# Fitting a helical minibinder to a TIGR04076 family protein

A surface that mixes nonpolar side chains with acidic groups poses a chemical problem: a partner must cover the former without stripping water from the latter and offering nothing in return. The site on this target, a TIGR04076 family protein, combined a largely hydrophobic stretch of helix with loops bearing glycines, aromatic rings and carboxylates.

Target sequence: MKKVKITVMRKACYEDLISKYENPIEHACDVEEGKVYIANGWNRPENFCESAWSTISPFVLALSCGGEDIYDGWMKNKKSAMISCNDGFRPVSFLIEAIDK

Starting minibinder: SLEYERNLKKLIDLVIKLFKKNGISEKDLKDAIDMARSSDSEDLKMILEHVKHLVKNGDDQIAIYILKIIAKANAERNSQ

Predicted complex (target, then binder):
């Protein structure tokens, strides 16, 4: 089973959608771009967002088990994926990479 | 071991039920069963637990897809 590196690549903010559809909130996600997590198999890394984990963990498992070429030529690196969390207003994009170890 | 054999049977039964329910080809089904039989105890347990979680939550199509991806990698290794 390979280790999987998860990198917070980008935080988006769709202000037009927020202003039109979202009620005021006290806290938005505060994860930092550039933050790196290491997953061993499908076990959620410490302090990793549970909601984001629900969307990315199937691909983390696939890559950790030696899967590659997700969505048939999608990624330049066949042992990777780009998956966002499921927040429609402020999505976070995660680069997910199998690493040899 | 008895735990390994129980988990293997559970995963194979789950894969058969999931793939046949969704009209997945016999070739893909065979590849997924072969992958399950080739998995060591730790990998087998992790795959079983995750797939059960996805199916319980209604995420059948993702479960099928990740099983196909893992099975394809296994089949390619065994063809070398």
């Amino acid at each position: 089973m390979k280790k999987v590196k998860i990198t917070v690549m980008r935080k988006a903010c769709y202000e037009d959608l927020i202003s039109k559809y979202e009620n005021p909130i006290e806290h938005a996600c505060d994860v930092e771009e550039g933050k790196v997590y290491i997953a061993n198999g499908w076990n959620r890394p410490e302090n990793f967002c549970e909601s984001a984990w629900s969307t990315i963990s199937p691909f983390v498992l696939a890559l950790s088990c030696g899967g590659e070429d997700i969505y048939d030529g999608w990624m330049k690196n066949k042992k990777s994926a780009m998956i966002s969390c499921n927040d429609g207003f402020r999505p976070v994009s995660f680069l997910i990479e199998a690493i040899d170890k | 071991s008895l735990e390994y054999e129980r988990n293997l049977k559970k995963l194979i039964d789950l894969v058969i039920k999931l793939f046949k329910k969704n009209g997945i080809s016999e070739k893909d089904l065979k590849d997924a069963i072969d992958m399950a039989r080739s998995s060591d105890s730790e990998d087998l347990k992790m795959i079983l637990e995750h797939v059960k979680h996805l199916v319980k939550n209604g995420d059948d199509q993702i479960a099928i897809y990740i099983l196909k991806i893992i099975a394809k990698a296994n089949a390619e290794r065994n063809s070398q």

The 80-residue binder met the site with its third and fourth helices. All structures and binding effects described here were computed, not measured. Each candidate was made from the best design so far, called the working design, and compared with it.

## D43L

Binder D43, in helix 3, lay against target M1. With leucine in its place, predicted affinity was about the same, and the starting design was retained. Leucine still met M1, while neighboring contacts with target C65 rearranged. The aspartate's charge apparently contributed little.

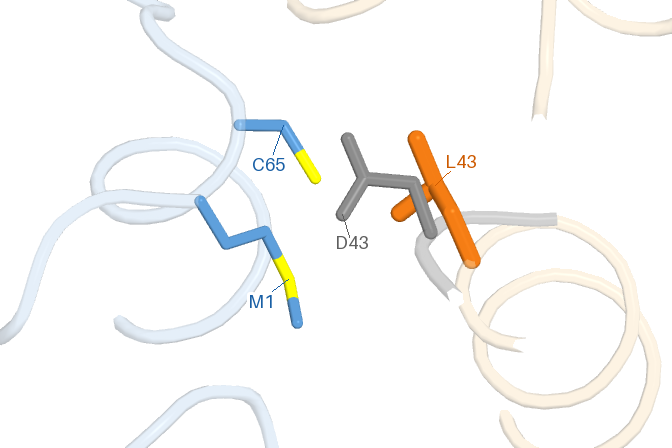
Binder D43L near target M1 and C65, with the old side chain gray, the new one orange and target residues blue. Here and below, any dashes link polar atoms that lie close in one sampled model; the text follows the consensus of the predictions, so the two can differ.

## M46L and I66F

Binder M46 in helix 3 touched target M1 and W42, while I66 in helix 4 rested on target P58 and A62. Once both were mutated, binding was expected to decrease. No reliable bound arrangement emerged. Phenylalanine may have crowded the target helix, but the two effects could not be separated.

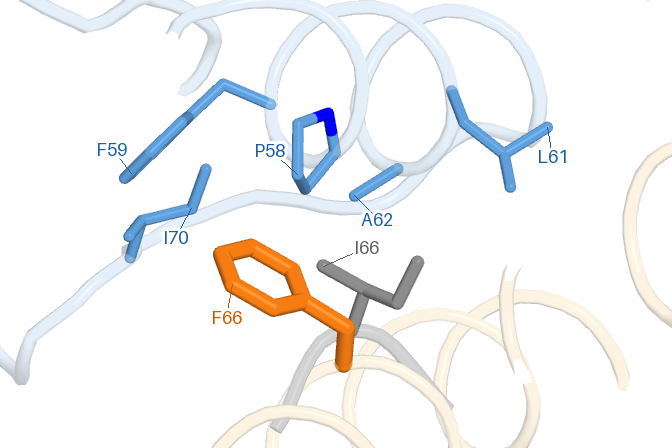
Binder I66F with target P58, F59, L61, A62 and I70.

## K72Q

Binder K72, in helix 4, only grazed target D69. Following K72Q, the target was predicted to be bound about as well as before, so lysine stayed. Glutamine made no persistent contact, suggesting that there had been little to lose in this arrangement.

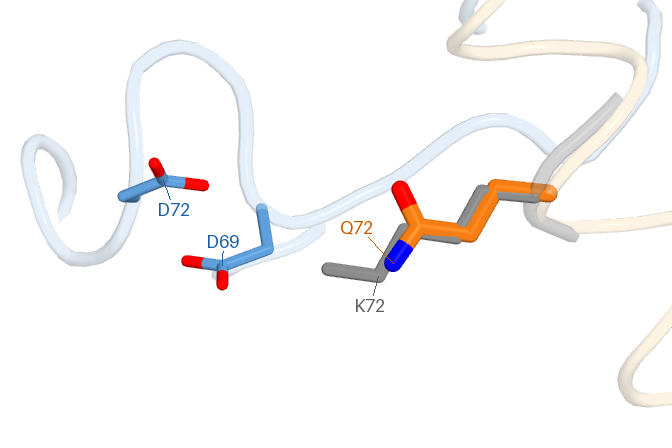
Binder K72Q with target D69 and D72.

## Y65I

Binder Y65, in helix 4, leaned on target Y71 and hydrogen-bonded to its backbone. The Y65I candidate's computed affinity was lower than the working design's. Its placement was uncertain, but isoleucine has neither an aromatic face nor a hydroxyl, and either loss could have mattered.

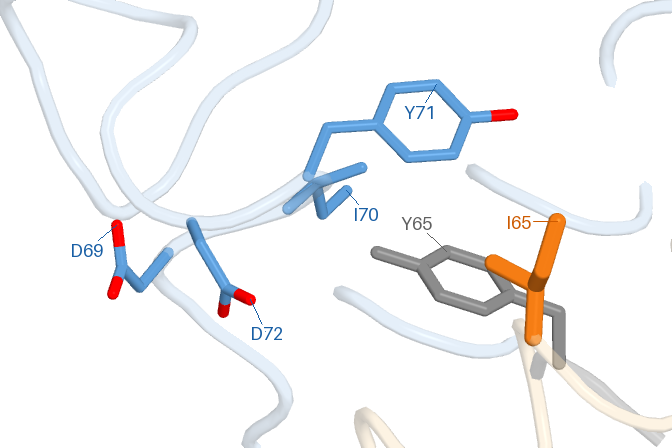
Binder Y65I with target D69, I70, Y71 and D72.

## D43E

This mutation lengthened binder D43, which touched target M1, by one methylene. Binding was expected to increase, and the candidate became the working design. Glutamate met both M1 and C65 of the target. Since the charge was unchanged, added reach was the likely advantage.

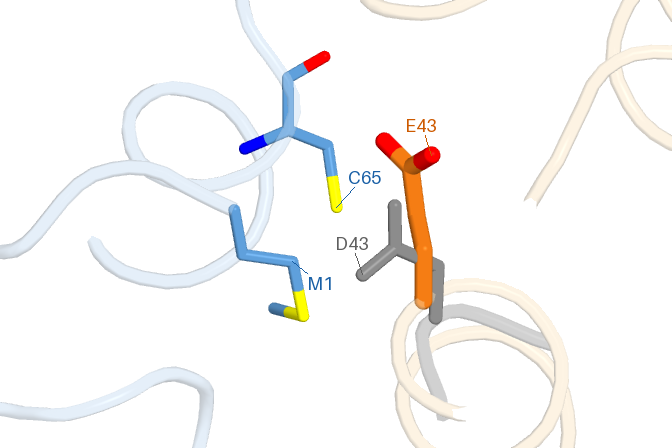
Binder D43E with target M1 and C65.

## E43I

Binder E43, now spanning target M1 and C65, was exchanged for isoleucine. The target was predicted to be bound less well. Only the M1 contact survived, which suggested that a shorter, branched hydrocarbon could not substitute for glutamate's reach.

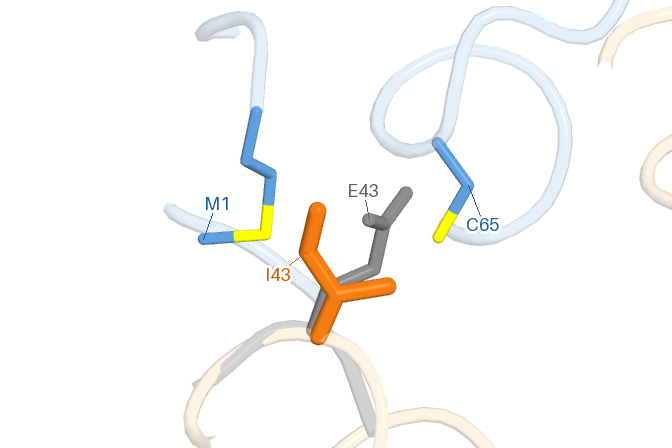
Binder E43I with target M1 and C65.

## Y65M

Methionine replaced binder Y65, which held target Y71 through packing and a hydrogen bond to its backbone. Modelled affinity was lower. Methionine touched target F59 and Y71, but the hydrogen bond disappeared and binder E43 lost target C65. A flexible chain seemed a poor replacement for the rigid phenol.

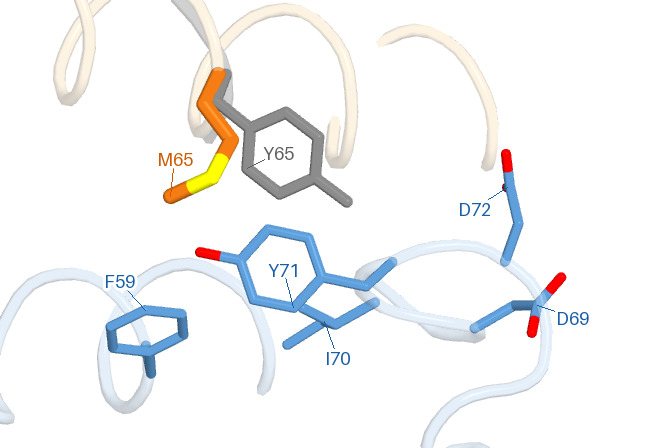
Binder Y65M with target F59, D69, I70, Y71 and D72.

## Y4R

Binder Y4, in helix 1, had no lasting contact with the target. With arginine there, binding was expected to stay level, and the mutation was not kept. Arginine found no partner either, consistent with a position outside the interface.

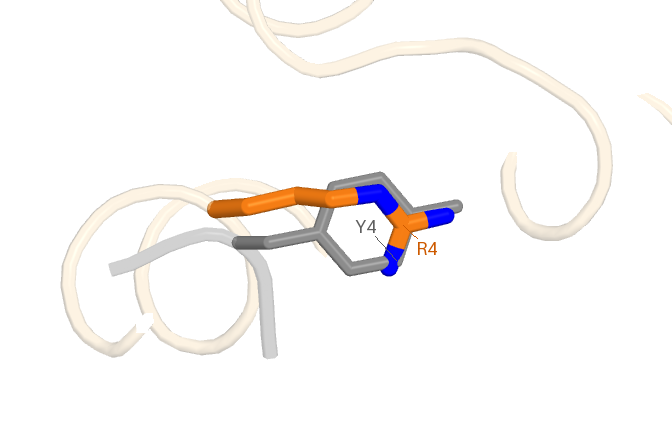
Binder Y4R, with no target residue near enough to draw.

## I62L

Binder I62, in helix 4, sat against target P58 and F59. Following I62L, the target was predicted to be held about equally well, and isoleucine remained. Leucine kept only P58, so the F59 contact from this position was probably dispensable.

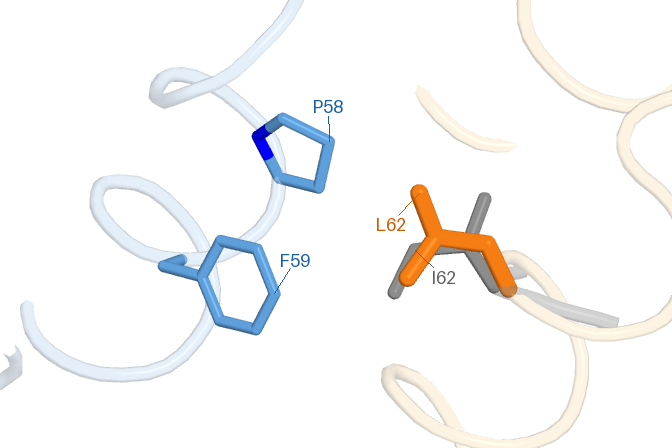
Binder I62L with target P58 and F59.

## E43V and I69A

Binder E43 touched target M1 and C65, and I69 in helix 4 lay over target G67. With both shortened, computed affinity was essentially unchanged, and neither mutation was adopted.

Binder A69 touched target G67 and I70, and binder K68 formed a salt bridge with target D72. However, valine missed target C65, and binder M46 and H50 lost some packing. Gains along helix 4 may have offset losses along helix 3.

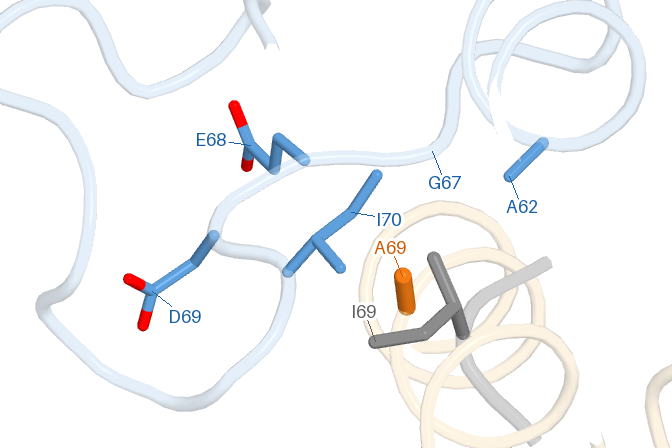
Binder I69A with target A62, G67, E68, D69 and I70.

## Y65I on the D43E background

Binder Y65, still packed and hydrogen-bonded to target Y71, was again changed to isoleucine. Binding was expected to decrease. Isoleucine touched Y71 without the hydrogen bond, and binder E43 parted from target C65. A new salt bridge from binder K72 to target D72 apparently did not compensate.

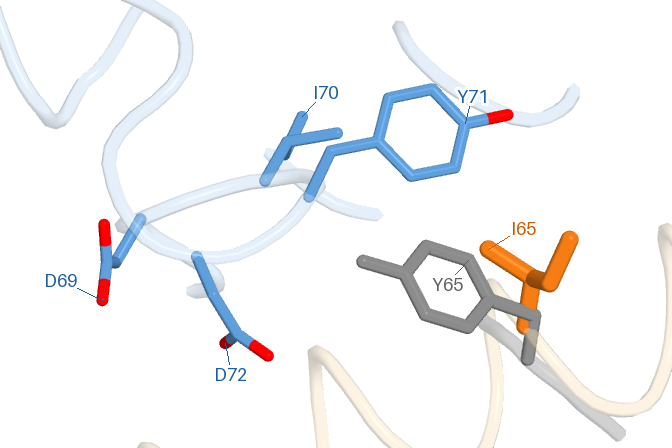
Binder Y65I beside target D69, I70, Y71 and D72.

## A73I

Binder A73, in helix 4, brushed target G66 and G67. Following A73I, the target was predicted to be bound far worse, and the binder could not be placed with confidence. Glycines let a partner come close to the backbone, and a branched side chain probably obstructed that approach.

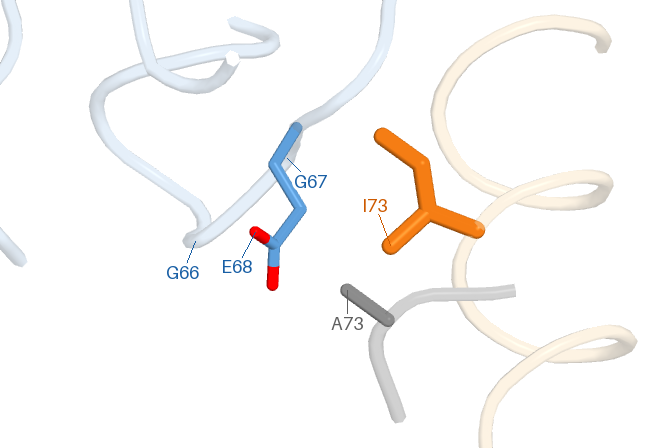
Binder A73I with target G66, G67 and E68.

## M46G and I69A

Binder M46 covered target M1, G41 and W42, while binder I69 rested on target G67. This candidate's predicted affinity was far higher, and both mutations entered the working design.

Binder G46 merely skimmed target W42 and L61. Binder A69 met target G67 and I70 and made a backbone-to-backbone hydrogen bond with target E68, while binder K72 formed a salt bridge with target D72. Binder I62 lost target P58, and binder Y65 lost its hydrogen bond, which was therefore not essential.

Removing bulk plausibly let the helices settle closer. Neither mutation was tested alone, and I69A had brought no net gain alongside E43V, so the credit belonged to the pair.

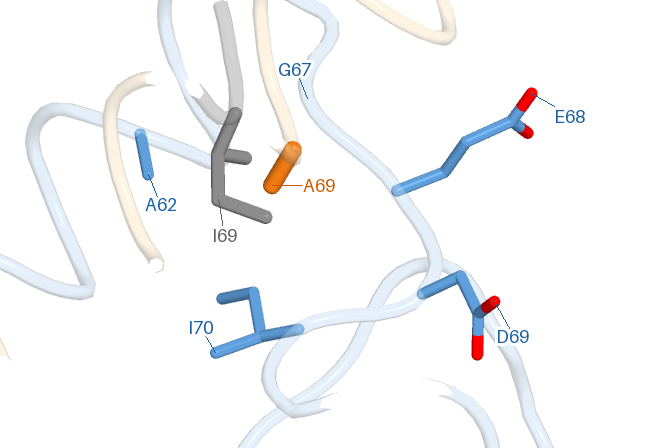
Binder I69A beside target A62, G67, E68, D69 and I70.

## A73G

Binder A73 now pressed against target E68. Once its methyl group was removed, binding was expected to increase, and A73G was carried forward. Glycine made only glancing contact with target G66 and E68, and binder I66 took over from I62 against target F59. Together with A73I, this suggested that clearance was worth more here than alanine's greater helix propensity.

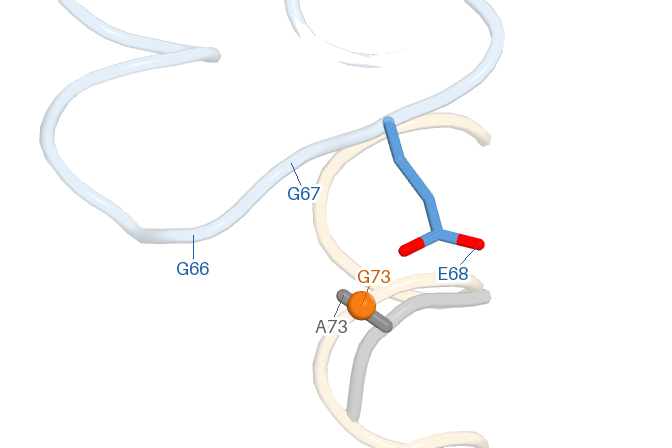
Binder A73G with target G66, G67 and E68.

## E49L

Binder E49, in helix 3, scarcely reached target W42. Following E49L, predicted binding matched that of the working design, which stood. Leucine did lie against the tryptophan, but binder E42 lost target M1, perhaps an even trade.

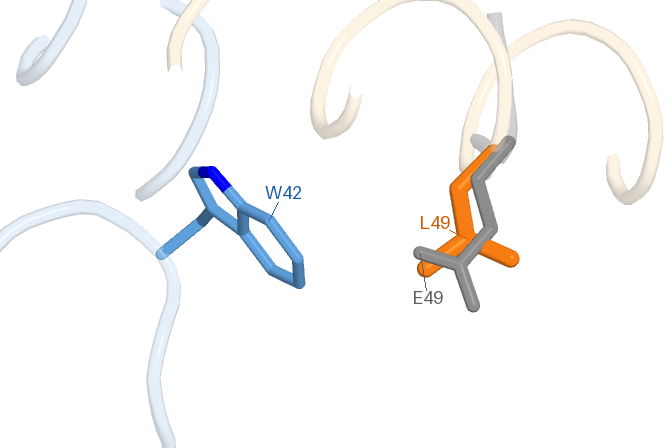
Binder E49L with target W42.

## Y65N and K72H

Binder Y65 rested on target Y71. Binder K72 formed salt bridges with target D69 and D72, and also packed against D69 and hydrogen-bonded to its backbone. The double mutant's computed affinity was lower.

Asparagine still touched target Y71, but histidine exchanged all of lysine's interactions for contact with target E68. Losing the ion pairs was a plausible cost, although the earlier Y65 mutations also implicated the missing ring.

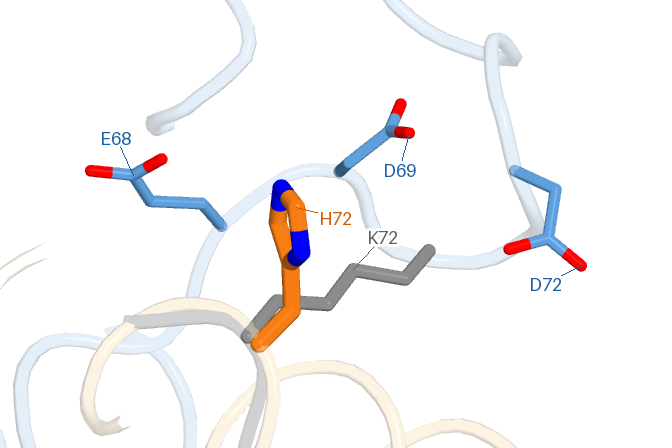
Binder K72H with target E68, D69 and D72.

## A69K

Binder A69 touched target I70 and shared a backbone hydrogen bond with target E68. With lysine there, binding was expected to fall sharply. No dependable complex was obtained. Although a positive charge might seem suited to an acidic loop, the close backbone approach probably left no room for so long a side chain.

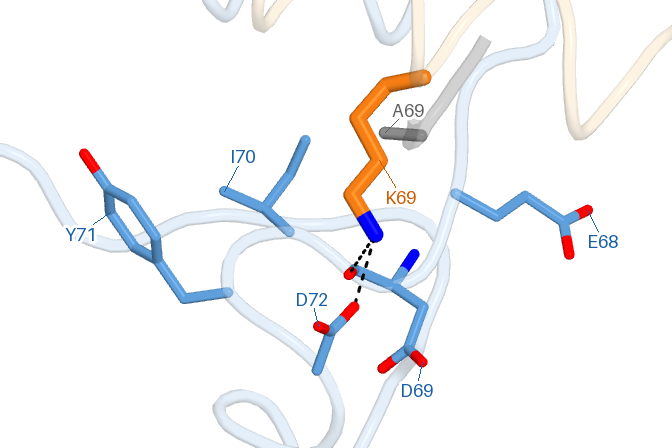
Binder A69K with target E68, D69, I70, Y71 and D72.

## E42Y

Binder E42, in helix 3, lay against target M1. Following E42Y, the target was predicted to be bound about as well, and glutamate was retained. Tyrosine kept M1 and added packing with target W42 and a hydrogen bond to target N43. Binder E43 and H50 lost target M1 and S57, respectively, possibly cancelling the benefit.

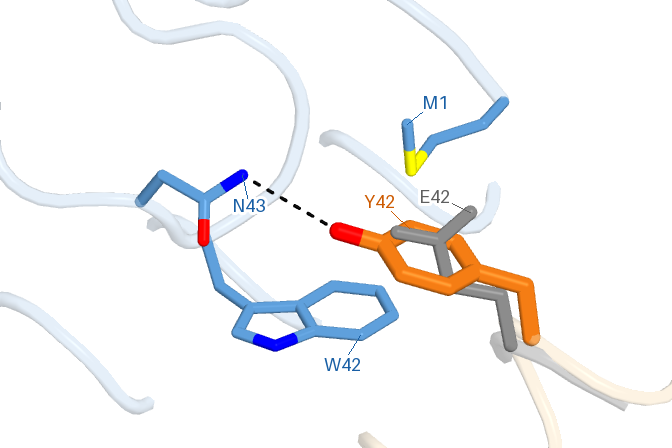
Binder E42Y with target M1, W42 and N43.

## H50Y

Binder H50, in helix 3, nestled among target W42, S57, P58 and L61. The H50Y candidate's modelled affinity was far lower. Tyrosine touched the same residues and even hydrogen-bonded to S57, so the contacts did not explain the loss. The larger ring may have fitted only with strain.

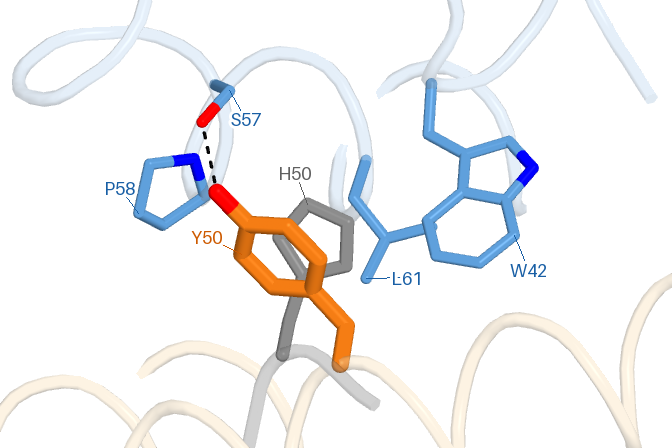
Binder H50Y with target W42, S57, P58 and L61.

## The resulting design

The best design carried D43E, M46G, I69A and A73G. It was predicted to bind far better than the starting design, with a confidently modelled interface.

Final sequence: SLEYERNLKKLIDLVIKLFKKNGISEKDLKDAIDMARSSDSEELKGILEHVKHLVKNGDDQIAIYILKAIAKGNAERNSQ

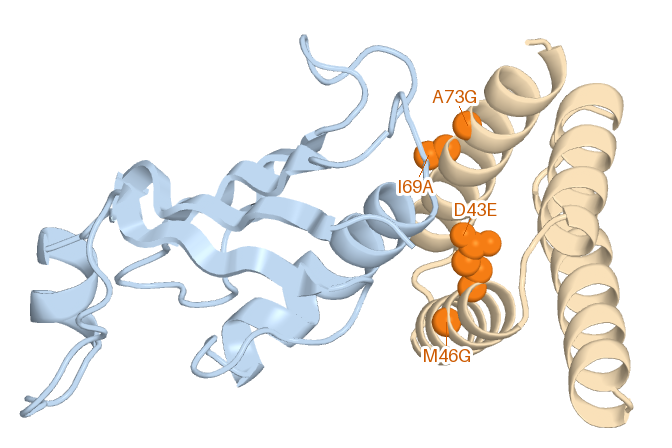
The final complex, with the target pale blue, the binder pale orange and side chains that differ from the start as orange spheres.

## What this target wants from a binder

The predictions favored a binder that covered the target helix with H50 and the aliphatic I47, L54, I66 and I70, although the case for those aliphatic residues rested mainly on their contacts. They preferred glutamate at binder position 43, reaching target M1 and C65, and tyrosine at 65 against target Y71. Binder K68 and K72 complemented the acidic loop, both pairing with target D72 and the latter also with D69.

Small residues were favored elsewhere on the binder's contact face: glycine at 73, and glycine at 46 together with alanine at 69. The predictions most strongly disfavored enlarging close-fitting positions, as in A73I, A69K and H50Y, and also argued against replacing Y65 with nonaromatic residues. Extra packing on target W42 from binder positions 42 or 49 brought no net predicted gain. The site appeared to reward room for a close approach more than added bulk.